Interviewer: The starting design is a minibinder against a bacterial TIGR00725 family protein.

Target sequence: MKPETSSQRRRVIGVMGGARVSVEVENLAEELGRAIAGSGWVLLSGGRPAGVMQAASRGAAAAGGLVVGILPGRDPDDCAAGVTIAVATGLGDGRNLVNVLSADVVVALPGGAGTMSEVALAVKNRRPLVLLGNDPGPLVAAAEQAGRVRRAATVEQALEHIHELLGQ

Starting binder: GREEAKRLMRPYDGTDDGKMLNAVIIAADAEIEEKEERRAFVERSLSAGMINSNRAELAIMYLLSN

Predicted complex (target, then binder):
């Protein structure tokens, strides 16, 4: 439990995952987005209308949640449907650090090299990480041993881990 | 050394292979101090298929340099 002088900002769950993924992973991402919104947390993603980013944004928006998209480009209108606040960075892949640093907990779903880059950044910056159906192998070994990484097979398990990692 | 590793890595900038290589380097550099453990980490990453032999050599060159 944090001291009374701590920030009262809303908690942010960063959702990472591939731009091209199976229907099963898209369904998982949509369910996760809905659950994050239903828990009163802000959903944060890379904001693009693709794969995990689009599915999670759709789910959270359908549940009335606040959805922040941190976009690589310069045009906020390039965001996924359901994004509430589009942040145009113009940083390209460099915006991944903004996503990671802005998240109180990162949830990583299956994805490619871009997702692995975000996992490595989360490890480096000591952000708590939940792996939902994703196994980044050796990248997380030390962080997992240190208790900063949790594994989930279901959205329910992911939410339990998020609650614990947030101290709720 | 490290500068030569950076130079040899430039052609990978922006590619998936470069992103994976950087992910391995970032994770090792952040969590592992000992050079022998860094080498072992890179070898596990190679065995896991995250990088190939050429990129493993670049990662080792970077991580074991002062």
């Amino acid at each position: 439990m944090k001291p009374e002088t701590s920030s009262q900002r809303r908690r942010v769950i960063g959702v990472m995952g591939g731009a091209r993924v199976s229907v099963e992973v898209e369904n998982l991402a949509e369910e996760l987005g809905r659950a994050i919104a239903g828990s009163g947390w802000v959903l944060l993603s890379g904001g693009r209308p693709a794969g995990v980013m689009q599915a999670a944004s759709r789910g959270a928006a359908a549940a009335g949640g606040l959805v922040v998209g941190i976009l690589p480009g310069r045009d906020p209108d390039d965001c996924a449907a359901g994004v509430t606040i589009a942040v145009a960075t113009g940083l390209g892949d460099g915006r991944n650090l903004v996503n990671v640093l802005s998240a109180d907990v990162v949830v990583a779903l299956p994805g490619g090299a871009g997702t692995m880059s975000e996992v490595a950044l989360a490890v480096k910056n000591r952000r708590p990480l939940v792996l939902l159906g994703n196994d980044p192998g050796p990248l997380v070994a030390a962080a997992e041993q240190a208790g900063r990484v949790r594994r989930a097979a279901t959205v329910e398990q992911a939410l339990e881990h998020i609650h614990e990692l947030l101290g709720q | 050394g490290r500068e030569e590793a950076k130079r040899l890595m430039r052609p990978y900038d922006g590619t998936d292979d470069g992103k994976m290589l950087n992910a391995v380097i970032i994770a090792a550099d952040a969590e592992i101090e000992e050079k022998e453990e860094r080498r072992a980490f890179v070898e596990r990453s190679l065995s896991a298929g995250m990088i190939n032999s050429n990129r493993a050599e670049l990662a080792i060159m970077y991580l074991l340099s002062n």

How does it sit?

Designer: All structures and outcomes here come from computation, with nothing measured experimentally. The binder has 66 residues, so higher residue numbers belong to the target.

Binder helix 2 supplies most of the interface. Asp16, Lys19 and Met20 gather around target Ala113, with Lys19 forming a salt bridge to Asp93 and Met20 reaching Met116. Ala23 and Ala27 rest on target Leu139, Ile26 meets Ala120 and Lys124, and Ala30 also touches Lys124. Glu31 lies against target Val123 and Ala142 and pairs with Arg148. Phe41 in helix 3 and Met50 in a loop cover target Pro138 and Leu139, while Ala48 touches Pro138.

Interviewer: What happens with D16T and I26E?

Designer: Predicted affinity is far lower than for the start, which remains the reference, our best design so far. The mutant has no reliable placement. Asp16 originally touches target Ala113, and Ile26 meets Ala120 and Lys124. A carboxylate beside nonpolar Ala120 may be costly, though either mutation could be responsible.

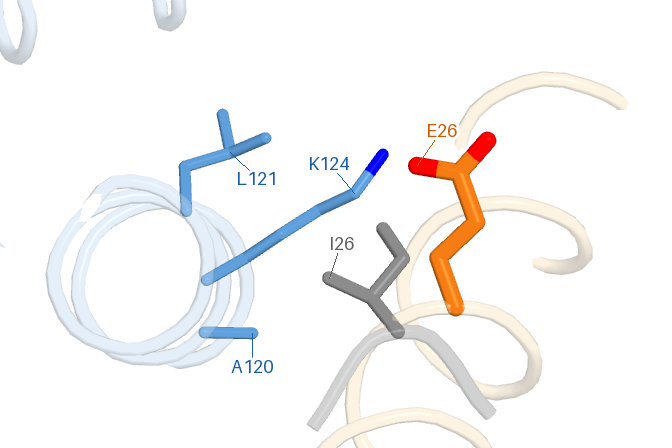
I26E near target Ala120, Leu121 and Lys124, with the old side chain gray, the new one orange and target residues blue. The close-ups each come from a single predicted structure, whose polar contacts are dashed; a bond that most other predictions lack is treated as absent in the text.

Interviewer: How about K19S with V24W?

Designer: The pair is predicted to weaken binding greatly, leaving the binder's position uncertain. Serine lacks the charge and reach that link Lys19 to target Asp93. Val24 only grazes Leu139, and tryptophan might crowd that edge of helix 2. The two effects cannot be separated.

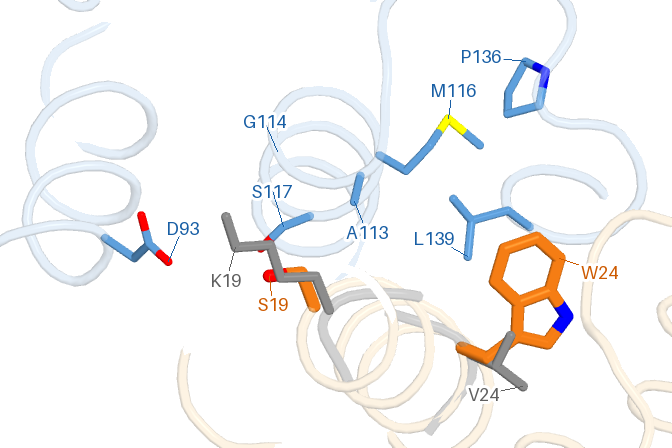
K19S and V24W with target Asp93, Ala113 and Leu139.

Interviewer: And I26A with E31G?

Designer: The modelled interface deteriorates sharply, and no dependable arrangement emerges. Both mutations strip side-chain atoms from helix 2. Alanine offers target Ala120 and Lys124 less surface, while glycine cannot reproduce the salt bridge to Arg148 and may loosen the helix.

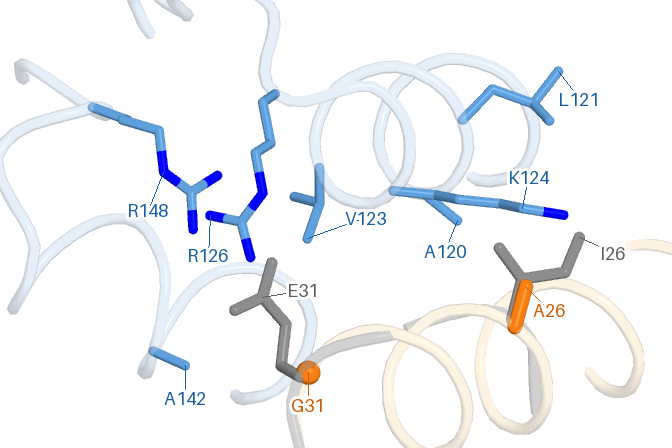
I26A and E31G overlaid on the reference pose, near target Ala120, Lys124 and Arg148.

Interviewer: What do M20W and A23V do?

Designer: They are predicted to destabilize the complex severely. In the reference, Met20 lies against target Ala113 and Met116, and Ala23 against Leu139. A rigid indole and a branched valine may fit poorly where a flexible chain and a methyl group sit, but the mutant's contacts are unresolved.

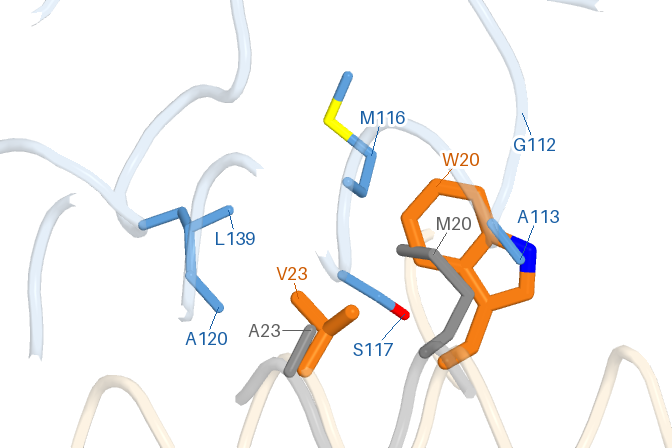
M20W and A23V beside target Ala113, Met116 and Leu139.

Interviewer: What about D16N plus F41L?

Designer: This mutant has much lower predicted affinity. Asn16 keeps the contact with target Ala113, but Leu41 touches only Pro138, whereas phenylalanine also reaches Leu139. Binder Ala23 loses Leu139 too. Poorer coverage of that leucine is a plausible cause, although removing the charge at position 16 could contribute.

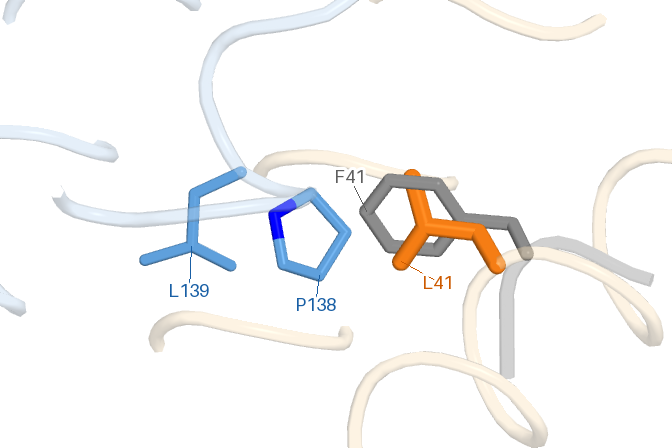
F41L beside target Pro138 and Leu139.

Interviewer: How does A23W with E31D fare?

Designer: It is predicted to be very damaging, with no credible binding geometry. Tryptophan probably needs more room than Ala23 occupies against target Leu139. Aspartate keeps the charge of Glu31 but is one carbon shorter, which may hamper pairing with Arg148.

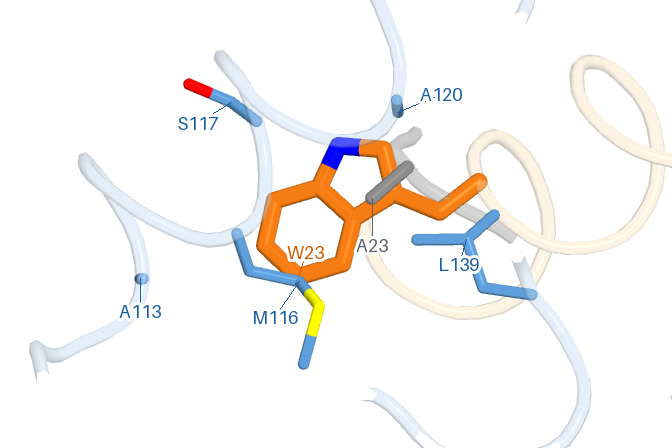
A23W among target Met116, Ala120 and Leu139.

Interviewer: And K19R together with E31V?

Designer: Predicted binding is far weaker, and the binder cannot be placed reliably. Arginine preserves the positive charge that faces target Asp93, though in a different shape. Valine could suit nonpolar Val123 and Ala142, but it cannot form a salt bridge with Arg148, which may be part of the cost.

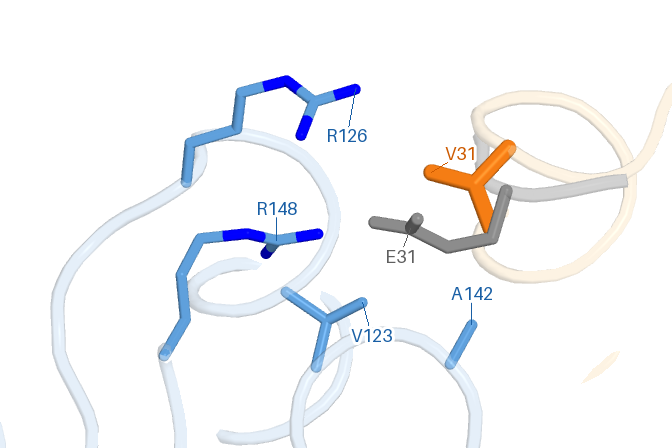
E31V overlaid on the reference pose, near target Val123, Ala142 and Arg148.

Interviewer: What comes of A28G and M50L?

Designer: The modelled interface improves, and this mutant becomes the reference, carrying both mutations forward. Position 28 in helix 2 has no consistent target contact before or after. In the loop, Leu50 meets target Pro138 and Leu139 just as methionine does. The less flexible leucine may suit that nonpolar patch, but the unchanged contacts do not explain the gain or show which mutation supplies it.

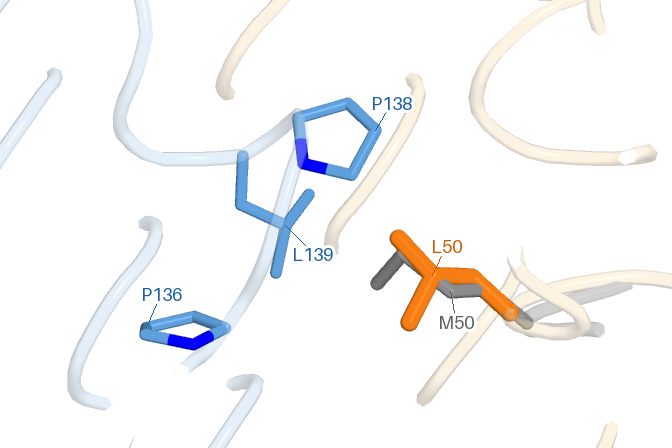
M50L next to target Pro136, Pro138 and Leu139.

Interviewer: What is the effect of A23Y with R44W?

Designer: Together they are predicted to weaken binding drastically. In the reference, Ala23 touches target Leu139 and Arg44, in helix 3, touches Pro138. Aromatic rings at these positions might hold the helices away from the target, though there is no trustworthy pose to confirm it.

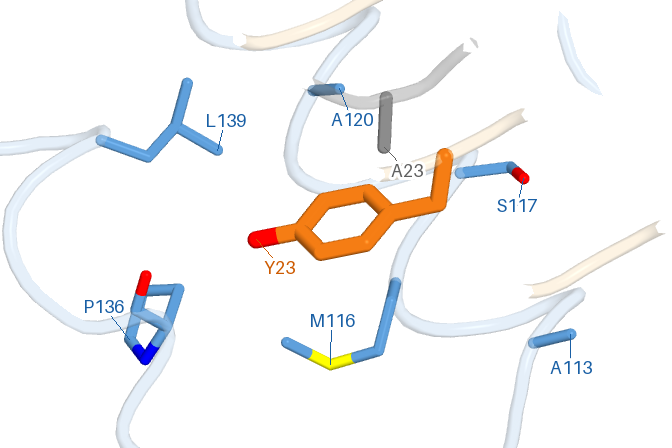
A23Y near target Met116, Ala120 and Leu139.

Interviewer: How about D16Y and A23P?

Designer: Computed affinity falls steeply, and the binding arrangement is unclear. Proline within helix 2 removes a backbone hydrogen bond and may distort the stretch facing target Leu139. Tyrosine also brings considerable bulk where Asp16 meets Ala113.

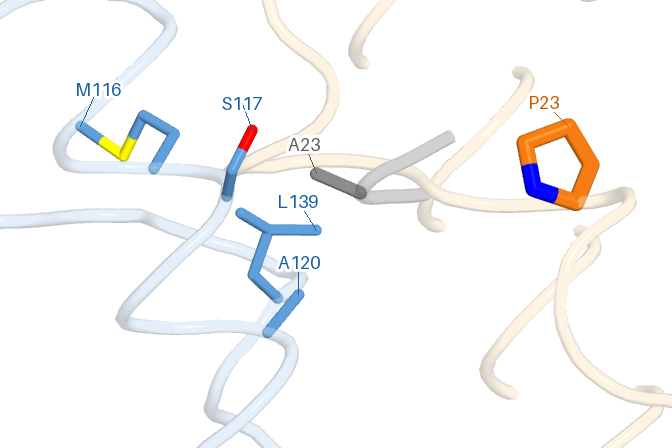
A23P overlaid on the reference pose, with target Met116, Ala120 and Leu139.

Interviewer: And A30L with L50F?

Designer: These are predicted to be highly damaging, with no settled placement. Ala30 normally rests against target Lys124, and Leu50 against Pro138 and Leu139. Both replacements are nonpolar but larger, so overfilling one or both sites is a reasonable guess.

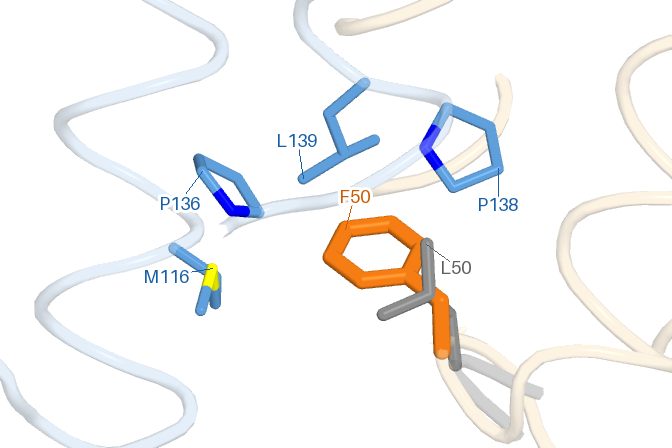
L50F overlaid on the reference pose, beside target Pro138 and Leu139.

Interviewer: What happens with A27V and L46K?

Designer: They are predicted to strengthen binding, and both join the reference. Ala27 touches only target Leu139, whereas Val27 also reaches Ala120 and Val123. Its extra methyl groups appear to fill a nonpolar space between them. Position 46 in helix 3 makes no lasting target contact as leucine or lysine, so valine is the likelier contributor, although no mutant isolates it.

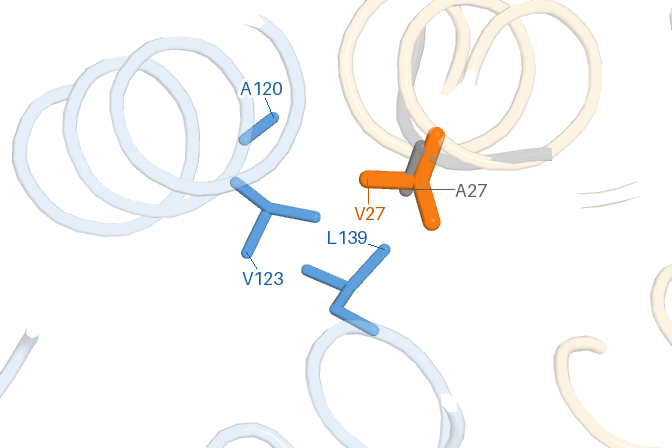
A27V among target Ala120, Val123 and Leu139.

Interviewer: What about E31Y plus F41S?

Designer: The modelled interface deteriorates greatly, and the new contacts cannot be assigned. Tyrosine removes the negative charge facing target Arg148, while small, polar serine replaces the ring covering Pro138 and Leu139. Helices 2 and 3 may each lose an anchor.

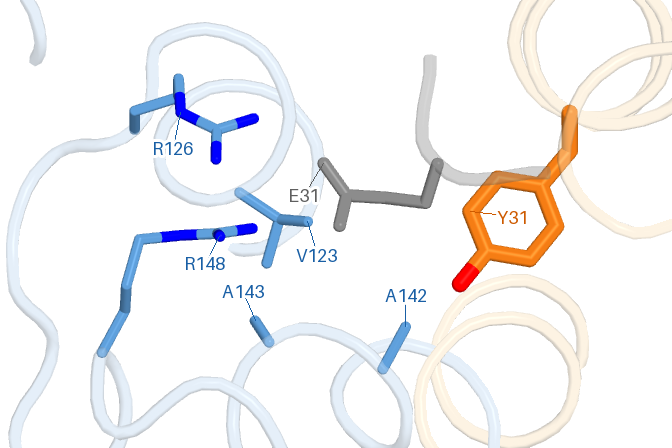
E31Y overlaid on the reference pose, near target Val123, Ala142 and Arg148.

Interviewer: How do K6E and K19Q fare?

Designer: They are predicted to be tolerated, with essentially no change, and the reference stays as it is. Position 6 in helix 1 has no regular target contact either way. Gln19 still touches target Ala113 but loses the salt bridge to Asp93, and binder Ala23 loses its contact with Leu139. This suggests that neither interaction is essential, so the missing salt bridge alone probably does not explain the K19S mutant.

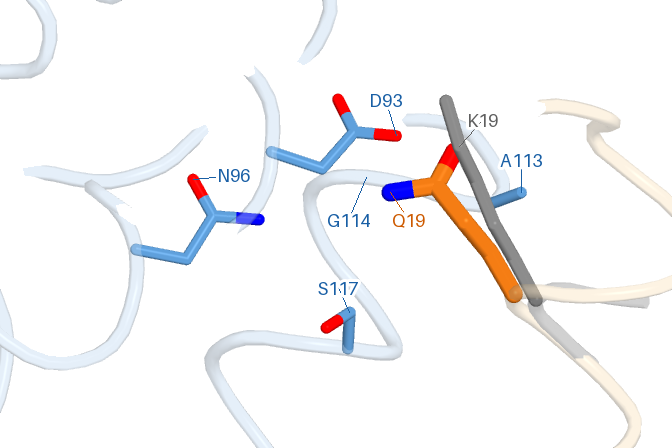
K19Q beside target Asp93 and Ala113.

Interviewer: And M20Q with E31D?

Designer: Predicted affinity is much lower, without a convincing pose. Glutamine puts a polar amide where Met20 meets nonpolar target Ala113 and Met116. Aspartate shortens the side chain that reaches Val123, Ala142 and Arg148. Keeping similar size or the same charge may be insufficient in at least one of these places.

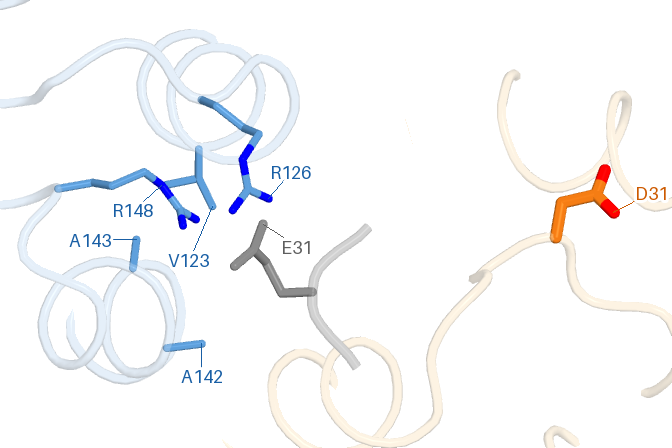
E31D overlaid on the reference pose, with target Val123, Ala142 and Arg148.

Interviewer: What do V27F and E43D do?

Designer: They are predicted to destabilize the complex markedly, leaving its geometry uncertain. Glu43 in helix 3 has no persistent target contact, so suspicion falls on position 27. The space between target Ala120, Val123 and Leu139 seems to accommodate valine but may be too small for a ring.

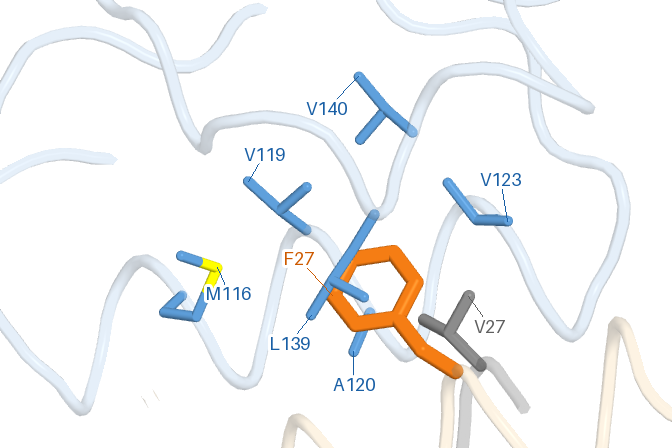
V27F among target Ala120, Val123 and Leu139.

Interviewer: How about V27W with E31I?

Designer: A large loss of affinity is predicted, and no clear binding mode emerges. Tryptophan is bulkier still for the space Val27 fills beside target Val123 and Leu139. Isoleucine also removes the charge that pairs with Arg148, so crowding and lost attraction may both contribute.

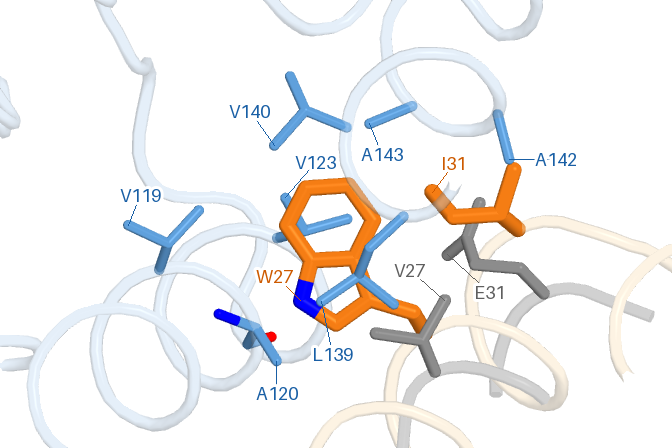
V27W and E31I near target Ala120, Val123, Leu139 and Ala142.

Interviewer: And K19L with S45L?

Designer: The modelled interface deteriorates substantially. Leu19 touches target Ala113 and Asp93, putting a nonpolar group against a carboxylate in place of the salt bridge. In helix 3, Ser45 only brushes Pro138, while Leu45 contacts both Pro138 and Leu139. However, binder Ala23 and Leu50 both lose Leu139. The added leucine may displace existing packing, or covering Asp93 may be costly.

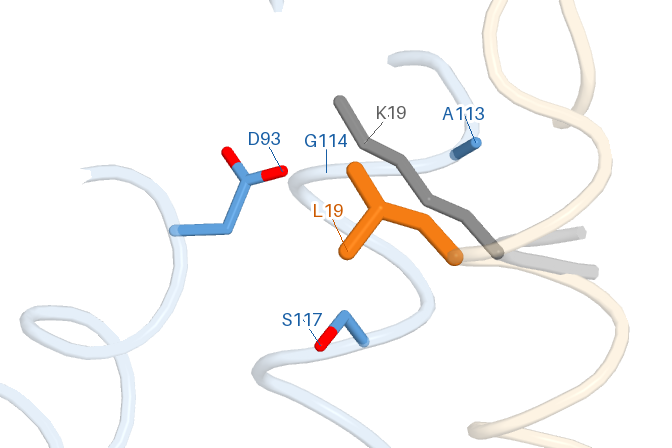
K19L beside target Asp93 and Ala113.

Interviewer: Which design is best overall?

Designer: The one carrying A27V, A28G, L46K and M50L. Its predicted binding is far stronger than the start's, and its interface is modelled with confidence.

Final binder: GREEAKRLMRPYDGTDDGKMLNAVIIVGDAEIEEKEERRAFVERSKSAGLINSNRAELAIMYLLSN

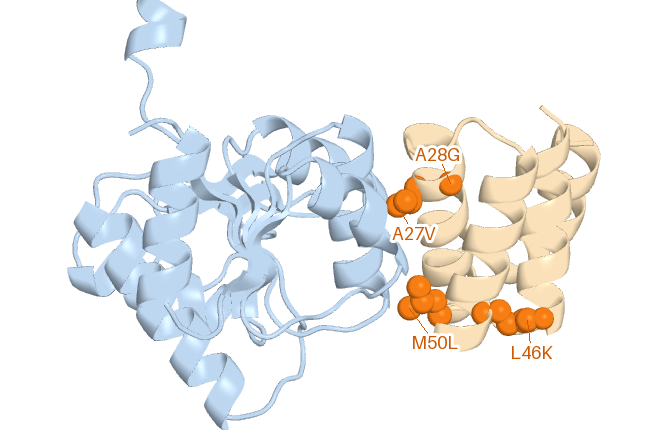
The whole final complex, with the target pale blue, the binder pale orange and side chains that differ from the start as orange spheres.

Interviewer: What does this target want from a binder?

Designer: The predictions favor closely fitted nonpolar side chains over target Ala120, Val123, Pro138 and Leu139. On binder helix 2, that means small Ala23 and Ala30, with medium-sized, branched Ile26 and Val27. Phe41 covers target Pro138 and Leu139, supported in the final model by Ala48 on the proline and Leu50 on the leucine.

At one end, they favor Asp16 and flexible Met20 against target Ala113, with the methionine reaching Met116. Binder position 19 appears to accept a long polar side chain, either lysine or glutamine. At the other end, Glu31 has the length and charge to pair with target Arg148, and every mutant replacing it has far lower predicted affinity.

They disfavor aromatic bulk at binder positions 23 and 27, proline within helix 2, and smaller replacements for Ile26 or Phe41. Because the mutations all come in pairs, these preferences for individual positions remain inferences.